User: What surface does this minibinder cover on its target, GINS complex subunit 2 from Strongyloides?

Target: MGIEECQFIAEQSLISFVPNFSAEEEEFCSAGLVKFEAGLPVEIPIWMASILKARSKGYIVAPNWLNAPSIEQFIQAEKKQFTFTKLPDNFFCISLILINKFKNDIENIDTIKILIQDLWDKRLSKMRSSLIKFFVQENISHVRINNITLFESCYVGPIIFTGSKNLDAIKKMLDNLTTTQPVVF

Starting binder: MKREKLIKELIKAFKKFKEAFDDYFDAKDDDDFDDDPERRKILQKIKKLYKRIKKIERKIKNA

Predicted structure:
Amino acid sequence: MGIEECQFIAEQSLISFVPNFSAEEEEFCSAGLVKFEAGLPVEIPIWMASILKARSKGYIVAPNWLNAPSIEQFIQAEKKQFTFTKLPDNFFCISLILINKFKNDIENIDTIKILIQDLWDKRLSKMRSSLIKFFVQENISHVRINNITLFESCYVGPIIFTGSKNLDAIKKMLDNLTTTQPVVF
Amino acid sequence: MKREKLIKELIKAFKKFKEAFDDYFDAKDDDDFDDDPERRKILQKIKKLYKRIKKIERKIKNA
């Protein structure tokens, strides 16, 4: 599963879109019957909203979790435990799409980018520590790490799938990954 | 694997589907689009591409 597949899955998610135009009701297949009425929110896939936004045809209403208070809460919960806390589905991938394509529709975008980066960095540190701990114990079993997002799995997956049992090699691969391919929000 | 190849095919088909949707709104910027035969052509293309996408999705589910 690669980053392209993560984006594909995330952009199927529905988002509230407020058009600035009205149009006849049309069947747009994956969205069903869609009627655009200027000023009235409609639930459409993010990929559709992206196309319309690029053509200046309206704006989105950010998801209810994409705000500073909610992300601060996620950060604090993440700090309180060694395990991973649960995040909304496709959290990081949806956040990347919305920050990149809908930034002027998101209030406090600069603060939100900083907070998401903090959350990402904390969870990445947990992934590093968890991988190191498993190899040090020499009893490597298929233990599912609960609440890892798909985006996170895609990011570190290549290192895990190498099958390396050398701790120093794993540390070097992680350092190289985060240095050469950092995730920036 | 057959599943991995089908996923790549799905992403390609969806890219073409998104392009057809973009073409619809590109054409809609014209003043007379609602009466234009081009509107029907583009909507038919979107429908065909969606049917192909659903076919690929079913193959992935059964793989």
């Amino acid at each position: 599963m690669g980053i392209e597949e993560c984006q594909f899955i995330a952009e199927q998610s529905l988002i509230s879109f407020v058009p600035n135009f009205s149009a006849e009701e049309e069947e747009f297949c994956s969205a069903g019957l869609v009627k655009f009425e200027a000023g009235l929110p409609v639930e459409i896939p993010i990929w559709m909203a992206s196309i319309l936004k690029a053509r200046s045809k309206g704006y989105i209403v950010a998801p209810n979790w994409l705000n500073a208070p909610s992300i601060e809460q996620f950060i604090q919960a993440e700090k309180k435990q060694f395990t991973f806390t649960k995040l909304p589905d496709n959290f990081f991938c949806i956040s990347l799409i919305l920050i990149n394509k809908f930034k002027n529709d998101i209030e406090n975008i600069d603060t939100i980018k900083i907070l998401i980066q903090d959350l990402w960095d904390k969870r990445l540190s947990k992934m590093r520590s968890s991988l190191i701990k498993f190899f040090v114990q020499e009893n490597i079993s298929h233990v599912r790490i609960n609440n890892i997002t798909l985006f996170e799995s895609c990011y570190v997956g290549p290192i895990i799938f190498t099958g390396s049992k050398n701790l120093d090699a794993i540390k070097k691969m992680l350092d190289n990954l985060t240095t050469t391919q950092p995730v920036v929000f | 694997m057959k599943r991995e190849k089908l996923i790549k095919e799905l992403i390609k088909a969806f890219k073409k589907f998104k392009e057809a949707f973009d073409d619809y709104f590109d054409a809609k910027d014209d003043d007379d689009f609602d009466d234009d035969p081009e509107r029907r052509k583009i909507l038919q293309k979107i429908k065909k591409l969606y049917k192909r996408i659903k076919k690929i999705e079913r193959k992935i589910k059964n793989a």

Reply: Its two helices cover a hydrophobic patch including the target's Phe8, Phe28, Trp47, Ile51 and Leu52, bordered by charged Glu11, Glu26, Arg55 and Lys57. All structures and binding changes here are computed, not measured. Each step is compared with the parent sequence, the best design so far.

User: Binder Phe25 packs against target Phe21, Phe28, Phe36 and Leu52, while binder Lys47 has no steady partner. Is p.Phe25Tyr/p.Lys47Ala worth keeping?

Reply: No, predicted binding declines. Tyr25 retains only target Phe21 and Leu52, and Ala47 makes no steady contact. A hydroxyl may suit this oily pocket poorly, though neither swap is isolated.

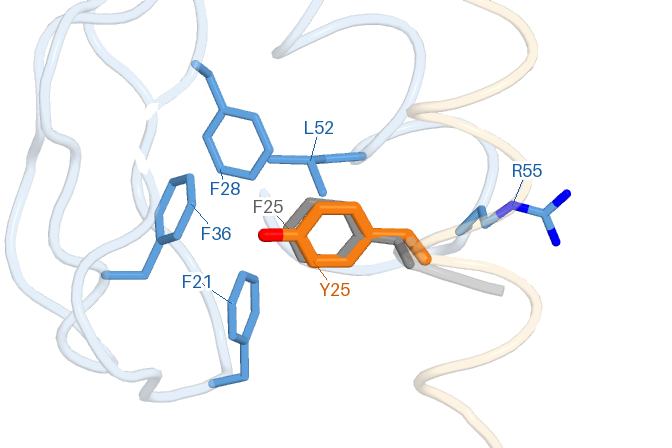
Binder p.Phe25Tyr near target Phe21, Phe28, Phe36 and Leu52, with the old side chain gray, the new one orange and target residues blue. Only one of the repeated predictions is pictured each time, with dashes for its possible hydrogen bonds; the text counts only contacts that most of the models share.

User: Binder Leu43, on the second helix, grazes target Glu26 and Phe28. Does p.Leu43Phe hold on more firmly?

Reply: No, less firmly in the model. Phe43 packs against target Glu27, Phe28 and Ala31, while binder Tyr50 loses target Ser30. The contacts do not readily explain the decline.

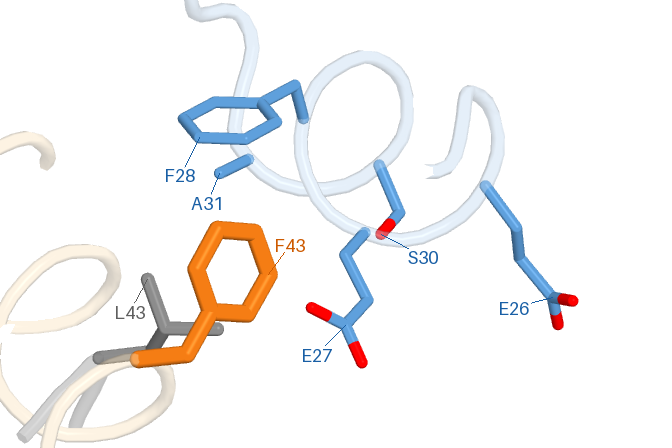
Binder p.Leu43Phe near target Glu26, Glu27, Phe28 and Ala31.

User: Binder Phe21 rests on target Phe28, Trp47, Met48 and Ile51, next to binder Phe25's pocket. What does p.Phe21Tyr/p.Phe25Met do to the grip?

Reply: It is predicted to weaken it greatly, and no reliable pose emerges. Adding a hydroxyl and removing a ring may disrupt the central packing, but either swap could be responsible.

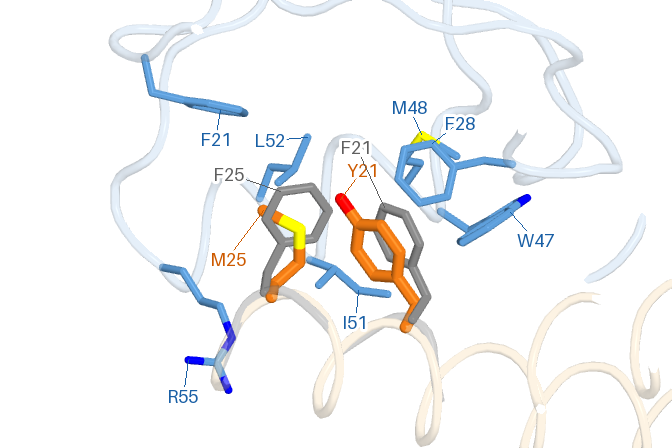
Binder p.Phe21Tyr/p.Phe25Met, overlaid on the parent pose, near target Phe28, Trp47, Met48 and Leu52.

User: Binder Phe14 touches target Phe8, Gln12 and Trp47. Would p.Phe14Leu be worth adopting?

Reply: No, computed binding falls. Leu14 reaches only target Phe8, and the binder shifts. Leucine probably cannot span the space the ring fills.

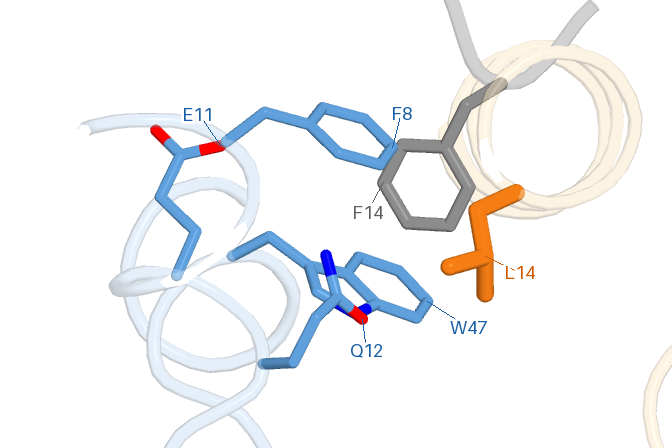
Binder p.Phe14Leu near target Phe8, Gln12 and Trp47.

User: Binder Leu10 lies against target Phe8, and binder Asp26 forms a salt bridge with target Arg55. Is the hold firmer with p.Leu10Ile/p.Asp26Gln?

Reply: No, it is predicted to be about as firm. Ile10 keeps the same partner, and Gln26 hydrogen-bonds to target Arg55, which may substitute for the charge pair.

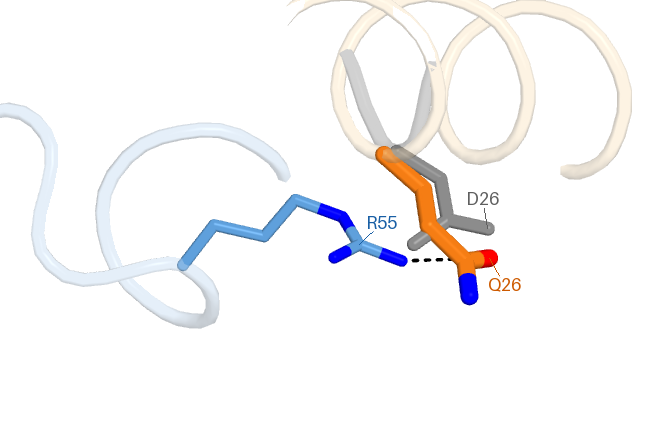
Binder p.Asp26Gln beside target Arg55.

User: Binder Ile11 packs against target Glu5 and Phe8, while binder Asp22 touches target Ile51 and pairs with Arg55. Does p.Ile11Thr/p.Asp22Ser strengthen or weaken the grip?

Reply: It weakens the modelled grip. Thr11 has no steady partner, Ser22 only hydrogen-bonds to target Arg55, and binder Asp29 loses its bridge to target Lys57. Lost hydrophobic cover at position 11 may contribute.

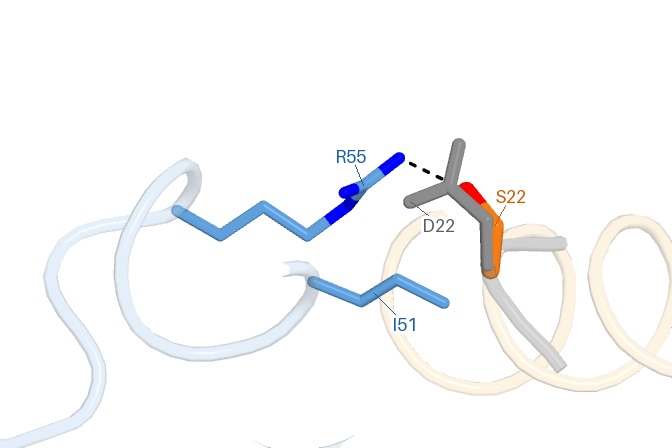
Binder p.Asp22Ser near target Ile51 and Arg55.

User: Binder Arg39 pairs with target Glu26, which binder Leu43 skims along with Phe28. Should p.Arg39Lys/p.Leu43Phe be kept?

Reply: No, predicted binding drops. Lys39 loses the salt bridge, and Phe43 makes only glancing contact. Since p.Leu43Phe fares worse alone, the lysine's share is unclear.

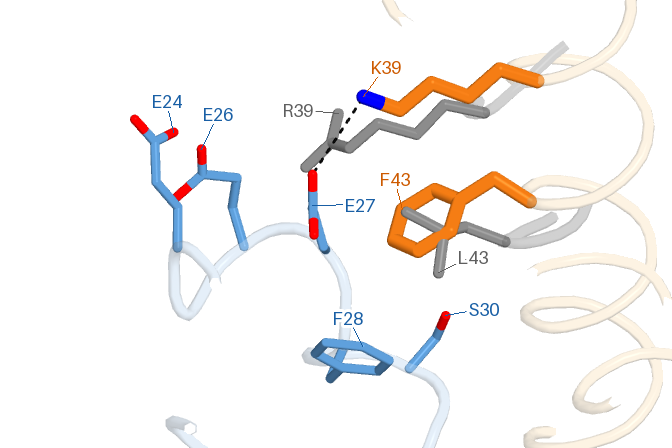
Binder p.Arg39Lys/p.Leu43Phe near target Glu26, Glu27 and Phe28.

User: Binder Phe21 sits among target Phe28, Trp47, Met48 and Ile51. Would p.Phe21Trp hold more firmly?

Reply: Yes, more firmly by prediction, so it joins the parent sequence. Trp21 packs against target Phe28 and Trp47. Its broader ring may fit these aromatics better, although its shorter list of partners does not explain the gain.

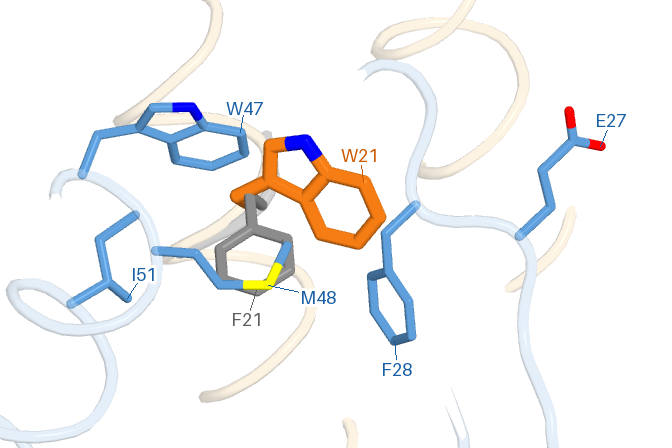
Binder p.Phe21Trp near target Phe28, Trp47, Met48 and Ile51.

User: Binder Asp22 still touches target Ile51 and bridges to Arg55. How does p.Asp22Leu affect the grip?

Reply: The computed grip weakens. Leu22 packs against both residues without a salt bridge, and binder Phe25 loses target Phe28. A bulky hydrophobic group here may disturb neighboring packing.

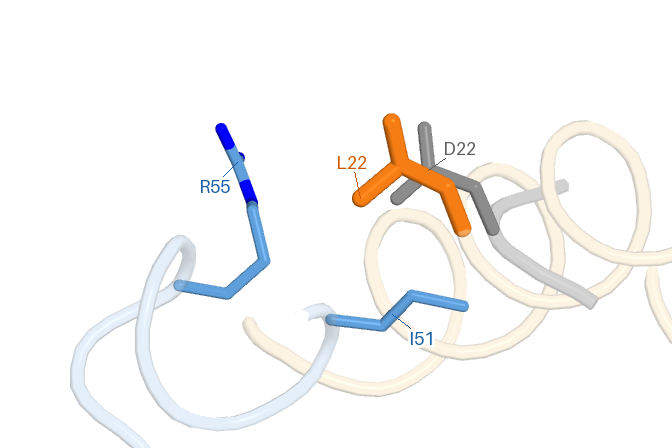
Binder p.Asp22Leu near target Ile51 and Arg55.

User: Binder Lys18 pairs with target Glu11 and lies on Trp47, and binder Tyr50 covers target Cys29 and Ser30. Is p.Lys18Arg/p.Tyr50Met worth keeping?

Reply: No, binding is expected to decline. Arg18 keeps both partners and adds target Phe8 and a hydrogen bond to Gln12, while Met50 moves to target Glu27. The binder shifts and loses its bridge to target Lys57, perhaps to accommodate the larger arginine.

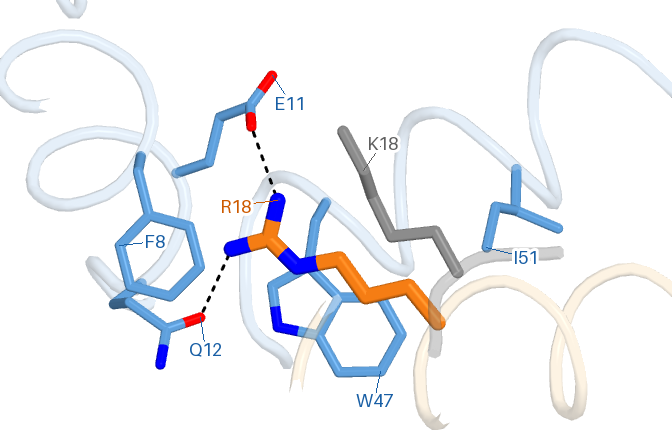
Binder p.Lys18Arg near target Phe8, Glu11, Gln12 and Trp47.

User: With binder Asp22 against target Ile51 and Arg55, and binder Tyr50 against target Cys29 and Ser30, would p.Asp22Ala/p.Tyr50Met give a firmer hold?

Reply: Yes, the predicted hold is firmer, and both swaps enter the parent sequence. Ala22 only brushes its old partners, Met50 packs against target Phe28, and binder Trp21 gains target Met48. Small, helix-favoring alanine and flexible methionine may let the core settle, but neither earns separate credit.

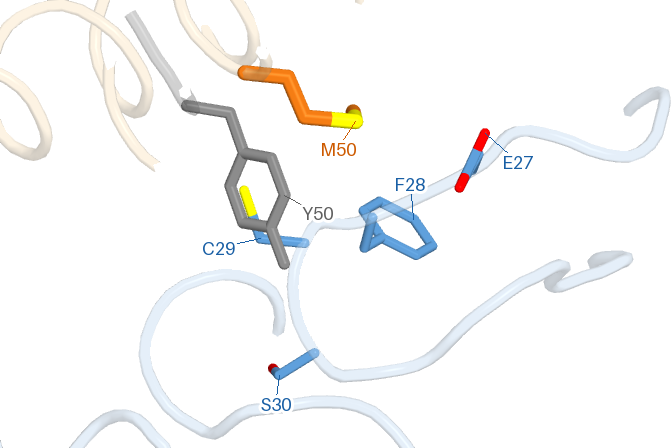
Binder p.Tyr50Met near target Glu27, Phe28, Cys29 and Ser30.

User: Binder Phe25 now rests on target Leu52, and binder Asp26 pairs with target Arg55. Does p.Phe25Lys/p.Asp26Lys tighten or loosen the grip?

Reply: It loosens the modelled grip sharply. Neither lysine finds a steady partner, and the binder sits differently. Likely causes are lost hydrophobic packing and repulsion from target Arg55 and Lys57.

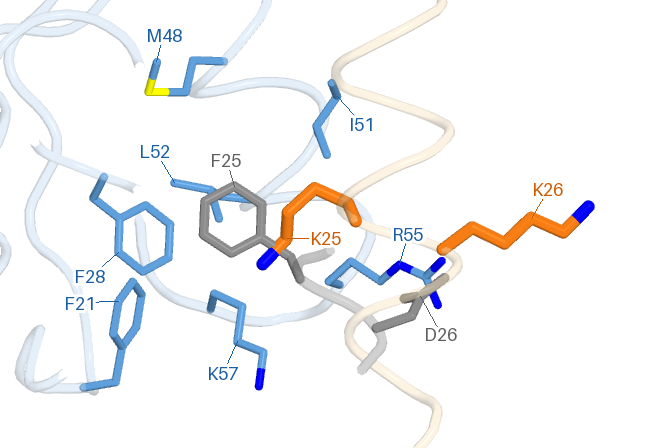
Binder p.Phe25Lys/p.Asp26Lys near target Leu52, Arg55 and Lys57.

User: Binder Phe25 touches target Leu52, while binder Ile53 has no steady contact. Is p.Phe25Val/p.Ile53Tyr worth adopting?

Reply: Not especially; predicted binding barely changes, so the parent sequence stands. Val25 packs against target Leu52 and Arg55, Tyr53 reaches target Phe8 and Cys29, and binder Trp21 adds target Ile51 and Leu52. The tryptophan may make a ring at position 25 unnecessary.

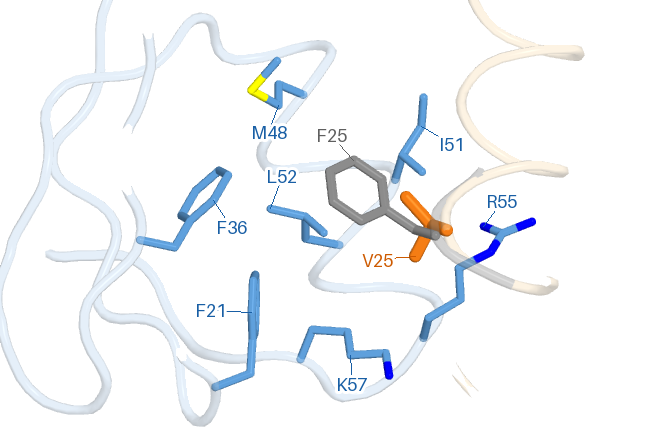
Binder p.Phe25Val near target Ile51, Leu52 and Arg55.

User: Binder Asp29 forms a salt bridge with target Lys57. Does p.Asp29Gln hold more firmly?

Reply: No, about as firmly in the model. Gln29 has no steady partner, suggesting this peripheral bridge contributes little.

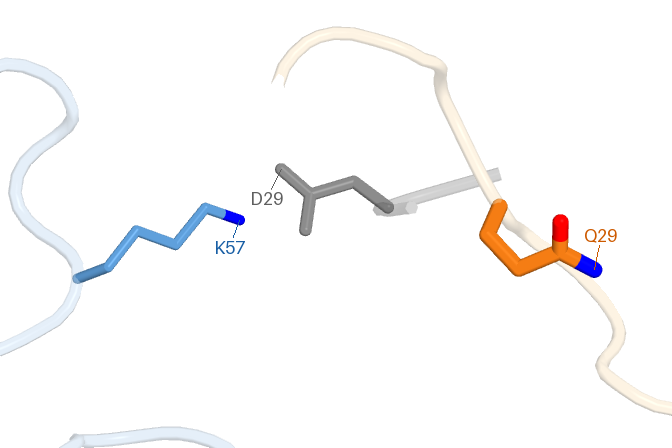
Binder p.Asp29Gln beside target Lys57.

User: Binder Lys18 contacts target Glu11 and Trp47, and binder Phe25 contacts target Leu52. What happens to the grip with p.Lys18Tyr/p.Phe25Val?

Reply: It is predicted to strengthen, and the parent sequence takes both swaps. Tyr18 packs against target Trp47 and hydrogen-bonds to Gln12, while Val25 touches target Leu52 and Arg55. Binder Phe14 trades target Gln12 and Trp47 for Cys29 and Ser30. Valine's earlier neutral pairing hints that tyrosine's ring and hydroxyl drive the gain, without proving it.

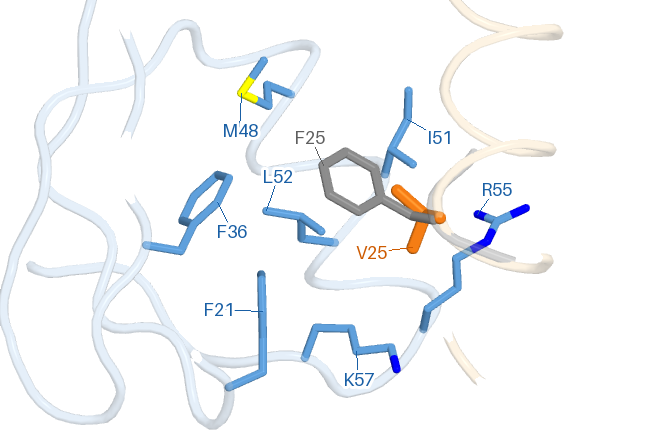
Binder p.Phe25Val near target Met48, Leu52 and Arg55.

User: Binder Phe14 covers target Phe8, Cys29 and Ser30, and binder Phe17 covers target Phe28, Cys29 and Trp47. Is p.Phe14Trp/p.Phe17Tyr worth keeping?

Reply: No, computed binding falls steeply. Trp14 adds target Gln12 and Trp47, and Tyr17 hydrogen-bonds to the backbone of target Cys29 but leaves Phe28. Binder Tyr24 loses target Glu26 and Phe28, so the larger side chains may pry that edge away.

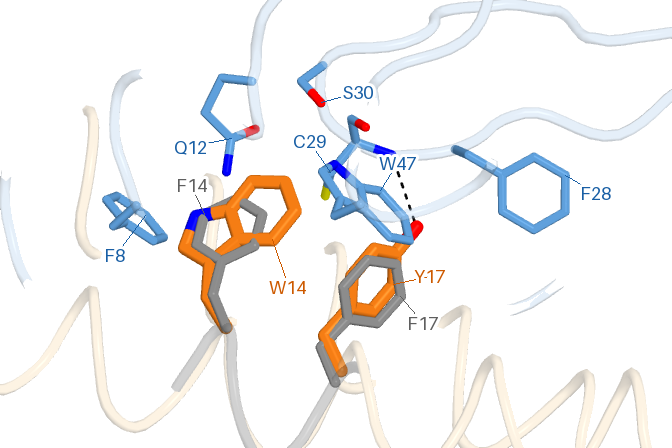
Binder p.Phe14Trp/p.Phe17Tyr near target Phe8, Phe28, Cys29 and Trp47.

User: Which design is best overall?

Reply: The one carrying p.Lys18Tyr/p.Phe21Trp/p.Asp22Ala/p.Phe25Val/p.Tyr50Met, predicted to bind far better than the start, with a confidently modelled interface.

Final binder: MKREKLIKELIKAFKKFYEAWADYVDAKDDDDFDDDPERRKILQKIKKLMKRIKKIERKIKNA

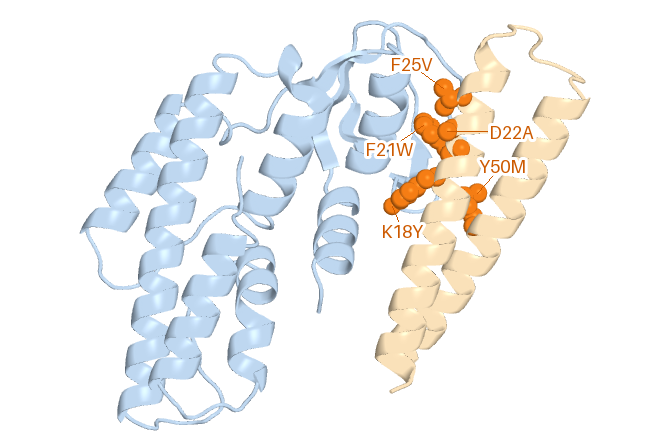
The final complex, with the target pale blue, the binder pale orange and side chains differing from the start as orange spheres.

User: What does this target want from a binder?

Reply: The predictions favor an aromatic first helix: binder Phe14 on target Phe8, and binder Phe17, Tyr18 and Trp21 around target Trp47. Hydrophobic side chains at binder positions 10, 11, 25 and 50 extend the cover over target Phe8, Leu52 and Phe28, and small alanine suits position 22. At the rim, binder Tyr24 hydrogen-bonds to target Glu26 and binder Asp26 pairs with target Arg55, while the bridge to target Lys57 seems dispensable.

They disfavor leucine at binder position 14 or 22, phenylalanine at 43, lysines facing target Arg55, and enlarging 14 and 17 together. Extra contacts alone do not ensure better predicted binding.